# A minibinder interface with the thioesterase PaaI

The target is hydroxyphenylacetyl-CoA thioesterase PaaI from Pseudomonadota.

Target sequence: MAASTNSDSAAMSPPTPQQVAQAMHARDHAARALDIKIVAIDLGSATVSMLVRQDMVNGHNMCHGGYMALLCDTAFAYACNSYNLNAVASGFSIEILAPAKLGDTLVAVAVEQVQRGRQGVYDIKLTNQSNEIIALFRGKSARIAGEVITTVNPAGATP

Starting binder, the first baseline: MEGVQVPKLEIEVMEIDGRLWMMAIATLIYEEDGEEKEKKFFAGSERVETRDPEEIERLKREEREEAKRKLARAEGSESIEEFLAILEVLLD

A model of the two together, with the target as the first chain:
């Protein structure tokens, strides 16, 4: 809501998907605490990555499924909000297909499958540094009121 | 096409909820099926702790040089998919 761009032409232009994702990431204390990195953003898609750290693994040096789900959910959130229309998760499922281990770099790629009215469905594929599939995640989004980045000069100067 | 080239690197500073953030955004231009296409990705994203304009410009120059170094590791890739796969590993 308090986010804005500092580009002069952007004062009258809609924010880019990259700017939207940066605003979300800046506000996403959980993602930043896990050092989740934005790799690529486009309309309806997002790629994020995370290094599996010691504080994410169980006693067998295997990454907890909750951290994997959080990474996928982050990609999902950035993808469904990439249009600068606020969207929240209405549900998701995750199928964990292989272990992630201490020191792995995990990459989550979210791609919009459909947007029908306010409802969206997104598929997220989680892979490791060897491009092995670790998990498949499906998120269902619901658009709500408002924008991720409030349009610059919103005081109604424009009718 | 010999490989993927990075023709444009933009450094932006945004204010989000009273805090400054700097993004390095790389735009890749490539041909697919005879058409020119673009893909944008993050070569860096960092908090900016100063509001001094001269320091901000110095930080932007530093971020540009760091982003160039990261991108140079992927230069010469033969496809967009190869380029991104390299960056995904290098950005960890």

All structures and binding effects described here are computed predictions, not measurements.

## The binder's second strand

In this binder, mutating Met23 to His is predicted to reduce binding sharply. Met23 lies against the target's helical residues Gln19 and Gln22, whereas the mutant cannot be placed reliably on the target. A rigid, polar ring may be a poor substitute for a flexible chain that can mould itself to the glutamines.

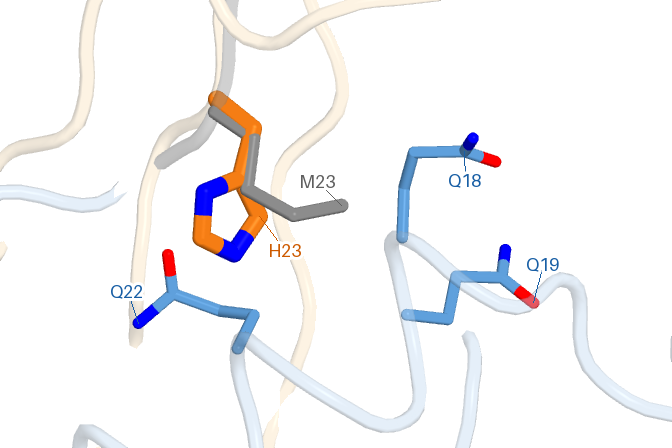
Met23 to His, overlaid on the baseline pose near target Gln19 and Gln22, with the old side chain gray, the new one orange and target residues blue. Dashes in these pictures mark polar contacts in a single prediction; the text goes by what most predictions agree on, which may be fewer bonds.

According to the structural model, Ile25 to Glu greatly decreases binding. Ile25, on the same strand, touches target Gln18, and with glutamate no dependable complex emerges. The likely cost is a charge where a nonpolar side chain covered the glutamine. The starting design remains the baseline.

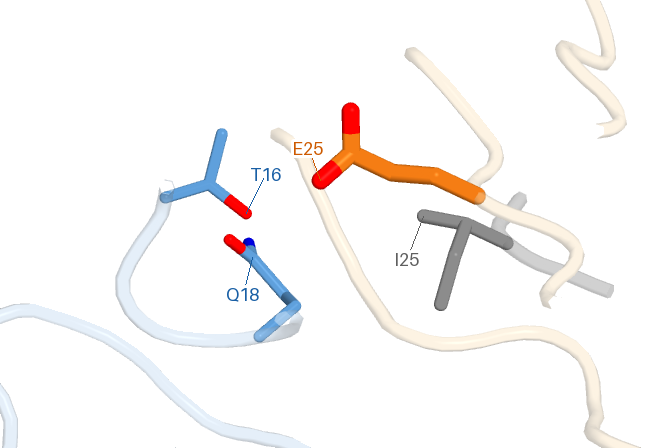
Ile25 to Glu, with target Thr16 and Gln18.

## The C-terminus

If Asp92 to His is tested, it should come out ahead of the baseline. The binder's terminal aspartate hydrogen-bonds to target Thr105. Histidine instead settles against target Lys37, Ser49, Met50 and Leu51, and hydrogen-bonds to both the side chain and backbone of Ser49. Its ring probably suits this patch of sheet by combining a flat surface with polar nitrogens.

Nearby, binder Glu88 and Leu91 gain contact with target Val39 and Lys37, respectively. Farther off, binder Val13 loses a backbone hydrogen bond to target Asn6, and binder Arg47 approaches the like-charged target Arg32. His92 is carried forward.

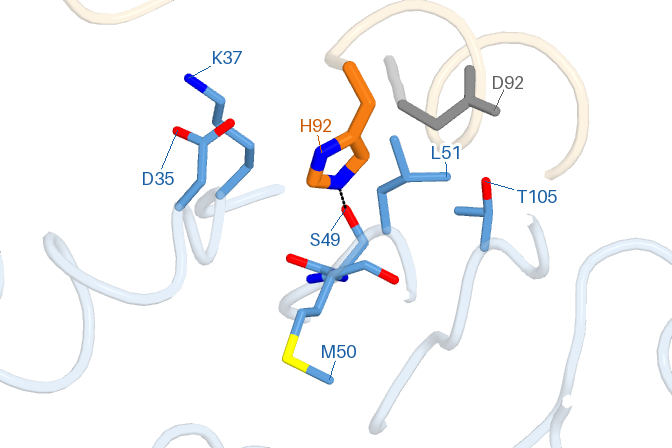
Asp92 to His, with target Lys37, Ser49, Met50, Leu51 and Thr105.

## The paired strands

Phe41 to Asp is expected to reduce this binder's affinity severely. Phe41, on the third strand, covers target Ala40, but the mutant has no trustworthy bound arrangement. Alanine's methyl group offers a carboxylate nothing in exchange for lost water, which may explain the drop. The baseline keeps Phe41.

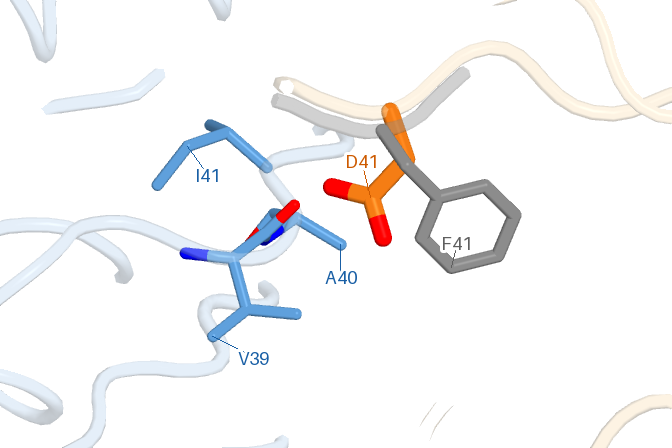
Phe41 to Asp, overlaid on the baseline pose beside target Val39, Ala40 and Ile41.

The model indicates that Phe42 to Met greatly decreases binding. Binder Phe42 pairs with target Val39 through a backbone hydrogen bond and nestles against Gln18, Ile38 and Val39. Methionine preserves the hydrogen bond and still reaches Gln18 and Ile38, but loses the packing against Val39. Hydrophobicity alone seems insufficient without the ring's breadth, and Phe42 stays.

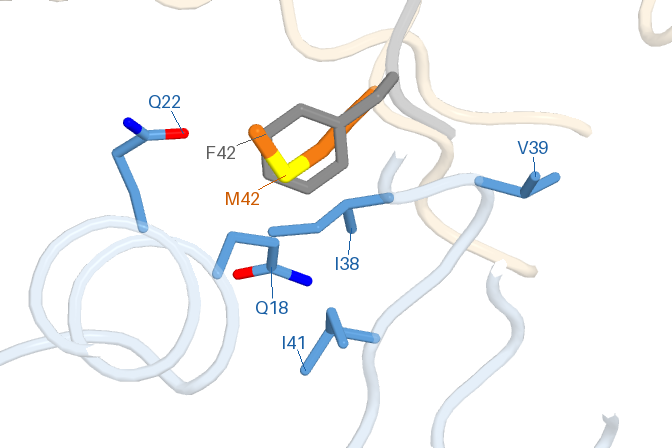
Phe42 to Met, with target Gln18, Ile38 and Val39.

## The second helix and the first strand

Tested together, Ala85 to Arg and Glu88 to Ala should outperform the baseline. Both sit in the binder's second helix. Ala85 has no lasting partner, while the longer arginine reaches target loop residues Gln129 and Asn131 and hydrogen-bonds to the latter. Glu88 rests against target Val39 and Val107, which alanine only grazes. The gain could come from the new loop contact, from taking a charge off nonpolar surface, or from both. The pair enters the baseline.

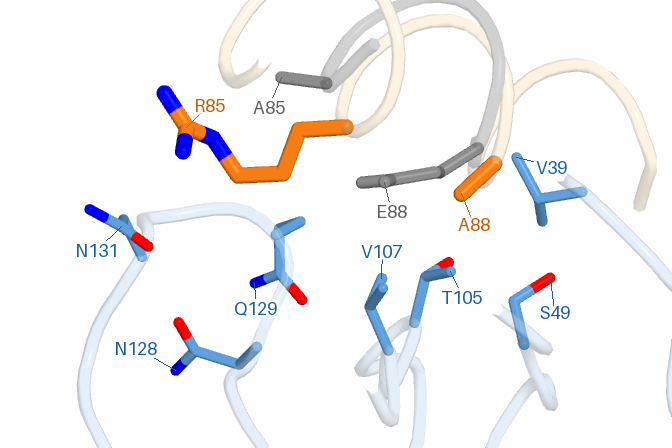
Ala85 to Arg and Glu88 to Ala, with target Val39, Val107, Gln129 and Asn131.

In this binder, Met14 to Lys with His92 to Asn reduces predicted binding. Met14, on the first strand, spans target Gln19 and Gln22, whereas lysine meets only Gln19. Asn92 hydrogen-bonds to target Ser49 and the Leu51 backbone, but gives up histidine's contact with Lys37 and Met50. Either loss of packing could be responsible, and neither mutation is kept.

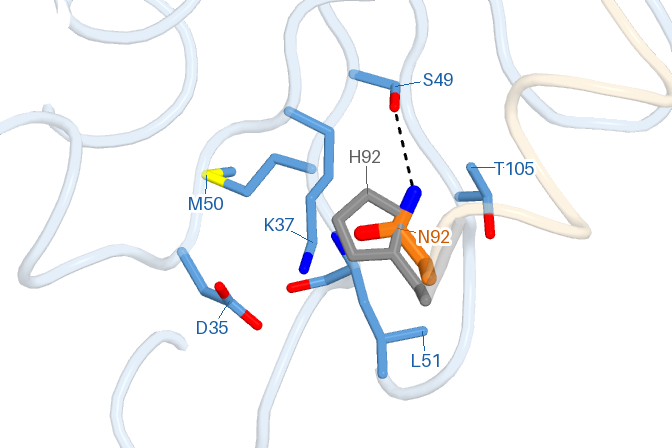
His92 to Asn, with target Lys37, Ser49, Met50 and Leu51.

As modelled, Glu12 to Asp with Arg85 to Val leaves binding essentially unaffected. Shortening the first-strand acid removes its hydrogen bond to target Gln19. Val85 still touches target Gln129 but loses Asn131, while binder Leu84 picks up target Thr47. The lost hydrogen bonds may be worth little, as is common where water competes, or the new contact may compensate. The baseline is unchanged.

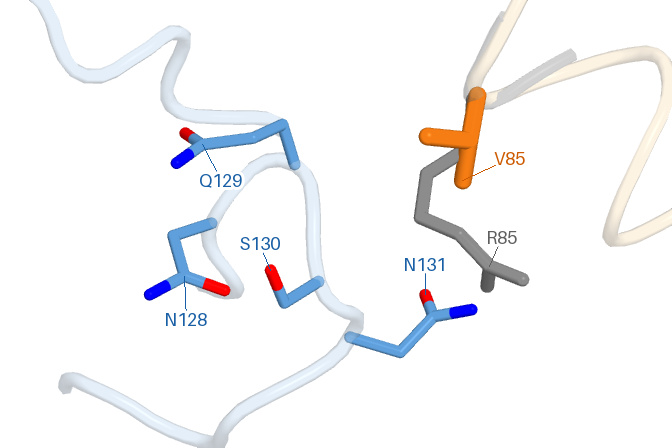
Arg85 to Val, beside the target loop from Asn128 to Asn131.

A mutant combining Ile16 to Leu and Lys40 to Ala should fall behind the baseline. Binder Ile16 lies along target Gln22, Ala23, Ala26 and Arg27, and leucine, branched differently, misses Arg27. On the third strand, Lys40 leans on target Gln18, which alanine scarcely reaches. Both mutations thin the cover over the target's helix, so their effects cannot be separated. Both are set aside.

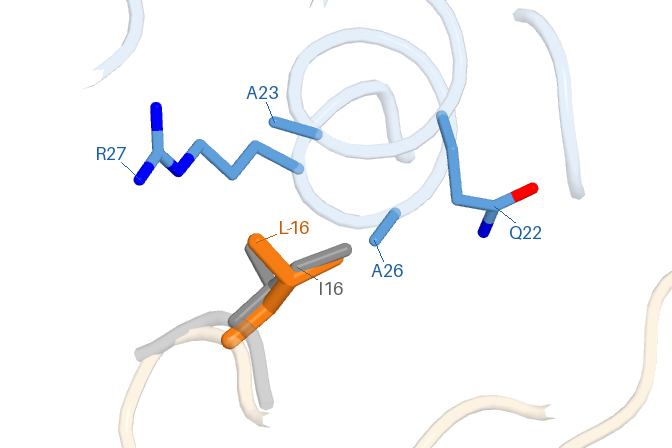
Ile16 to Leu, with target Gln22, Ala23, Ala26 and Arg27.

In this binder, Leu91 to Trp is predicted to weaken binding. Leu91, at the end of the second helix, fits against target Lys37 and Val39. Tryptophan retains only Lys37, and the neighbouring binder His92 loses its hydrogen bond to the backbone of target Ser49. The bulky indole apparently disturbs the fit of the terminus, so leucine stays.

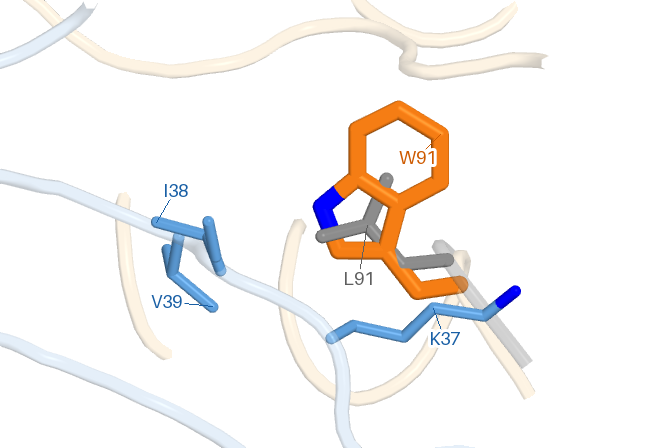
Leu91 to Trp, with target Lys37, Ile38 and Val39.

## The face and edge of the binder's sheet

According to the model, Ile25 to Tyr with Phe42 to Leu decreases binding. Tyr25 maintains contact with target Gln18. Leu42 keeps the backbone pairing and touches target Ile38, but no longer lies against Gln18 or Val39. Binder Trp21 and Phe41 also lose target Gln22 and Ala40, respectively. New backbone hydrogen bonds from binder Glu15 and Asp17 to target Ser4 and Ala2 do not make up the difference. Loss of the ring at 42 is a plausible cause, given the methionine mutant, though tyrosine's share is unknown. The pair is dropped.

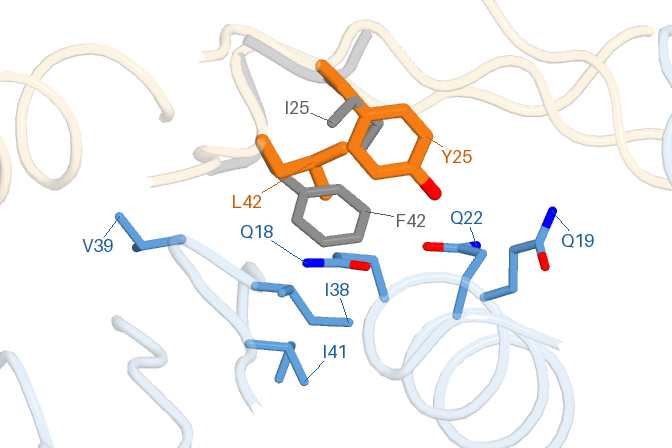
Ile25 to Tyr and Phe42 to Leu, with target Gln18, Ile38 and Val39.

If Met14 to Asn is tested, it should come out about level with the baseline. Asparagine trades packing against target Gln19 and Gln22 for a hydrogen bond to Gln22. Binder Ser45 loses its own bond to that glutamine, while binder Met23 gains contact with target Gln18 and Gln19. These exchanges seem to balance, and Met14 is retained.

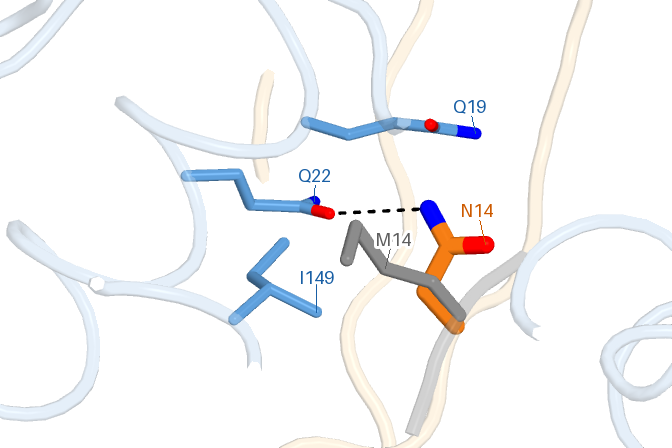
Met14 to Asn, with target Gln19, Gln22 and Ile149.

Here, Phe42 to Arg with Ser45 to His is computed to reduce binding drastically. In the baseline, these third-strand residues supply the ring beside target Ile38 and Val39 and a hydrogen bond to target Gln22. The mutant's position on the target is too uncertain to assign contacts. A charge in the ring's largely nonpolar site probably hurts, and histidine may add crowding. Neither is adopted.

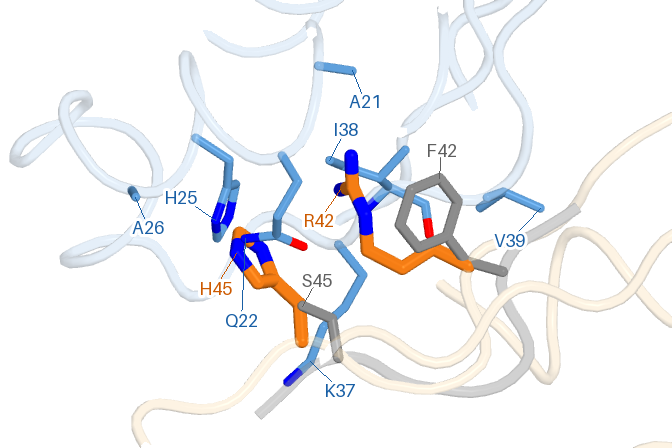
Phe42 to Arg and Ser45 to His, overlaid on the baseline pose near target Gln22, Ile38 and Val39.

In the structural model, Lys39 to Arg leaves binding much the same. Either side chain forms a salt bridge from the binder's third strand to target Asp42, suggesting that the shape of the cation matters little. Binder Arg47 no longer sits near target Arg32, without evident benefit. Lys39 remains.

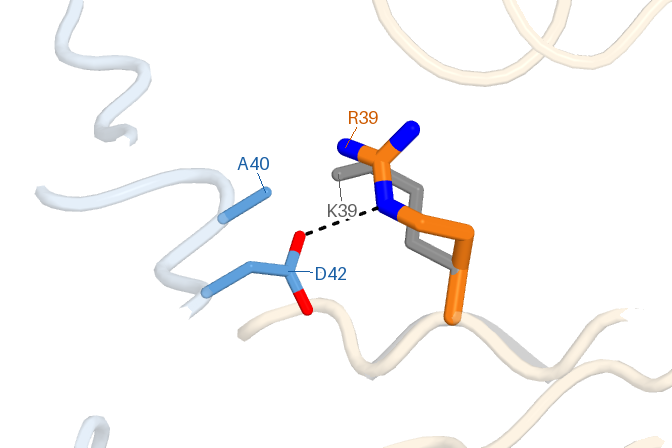
Lys39 to Arg, with target Ala40 and Asp42.

Put to the test, Phe41 to Ile should come out ahead of the baseline. Both side chains rest on target Ala40, so the contacts do not explain the gain. Isoleucine stays nonpolar, unlike the earlier aspartate, and its β-branching may favor the strand conformation. Ile41 joins the baseline.

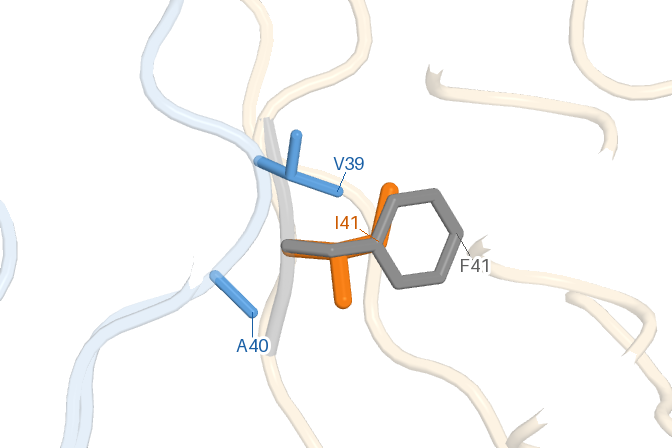
Phe41 to Ile, with target Val39 and Ala40.

## The target loop around Gln129

In this binder, Arg85 to Thr with Val89 to Gln is not expected to alter binding appreciably. Arg85 touches target Gln129 and Asn131, while threonine touches the former and hydrogen-bonds to the latter. Gln89, a helical turn away, keeps valine's contact with target Thr105 and adds Gln129. Elsewhere, binder Lys39 exchanges its salt bridge to target Asp42 for contact with Ala40, and binder Lys40 gains backbone hydrogen bonds with target Ile41 and Asp42. The added bonds bring no clear net advantage, and the baseline stands.

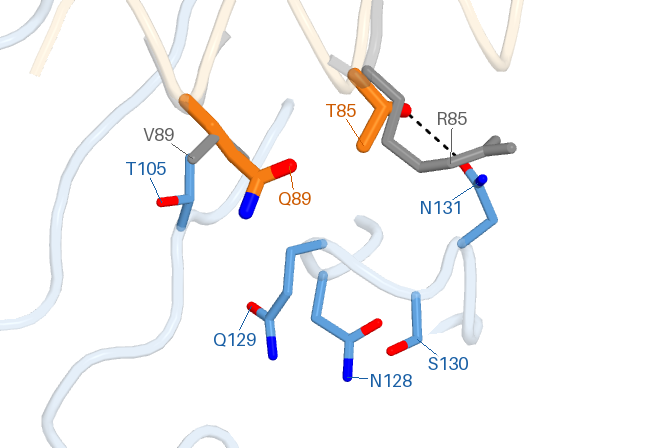
Arg85 to Thr and Val89 to Gln, with target Thr105, Gln129 and Asn131.

## The whole interface

The best design carries Phe41 to Ile, Ala85 to Arg, Glu88 to Ala and Asp92 to His. It is predicted to bind far better than the starting binder, and its interface is modelled with confidence.

Final sequence: MEGVQVPKLEIEVMEIDGRLWMMAIATLIYEEDGEEKEKKIFAGSERVETRDPEEIERLKREEREEAKRKLARAEGSESIEEFLRILAVLLH

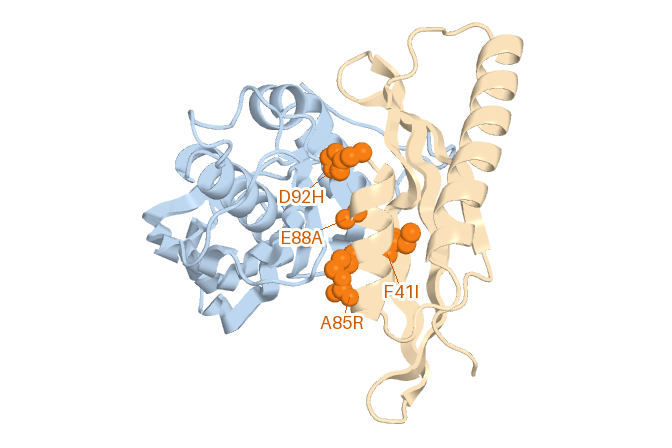
The final complex, with the target pale blue, the binder pale orange and side chains that differ from the start as orange spheres.

The predictions favor a binder that pairs a strand with target Val39 and surrounds that pairing with well-fitted nonpolar side chains. On the binder, this means Phe42 against target Gln18, Ile38 and Val39, isoleucine at 41 over target Ala40, and Met23 and Ile25 against the glutamines of the target's helix. Binder Ile16 and Lys40 are best kept, although they are tested only together.

At the binder's C-terminus, the predictions favor Leu91 beside a His92 that both packs and hydrogen-bonds around target Ser49. A small residue at 88 is favored in combination with one at 85 that reaches target Gln129. Binder positions 12, 14, 39, 85 and 89 appear to allow some latitude.

The changes to avoid are acids at binder positions 25 and 41, histidine at 23, tryptophan at 91 and loss of the ring at 42, even to another hydrophobic side chain.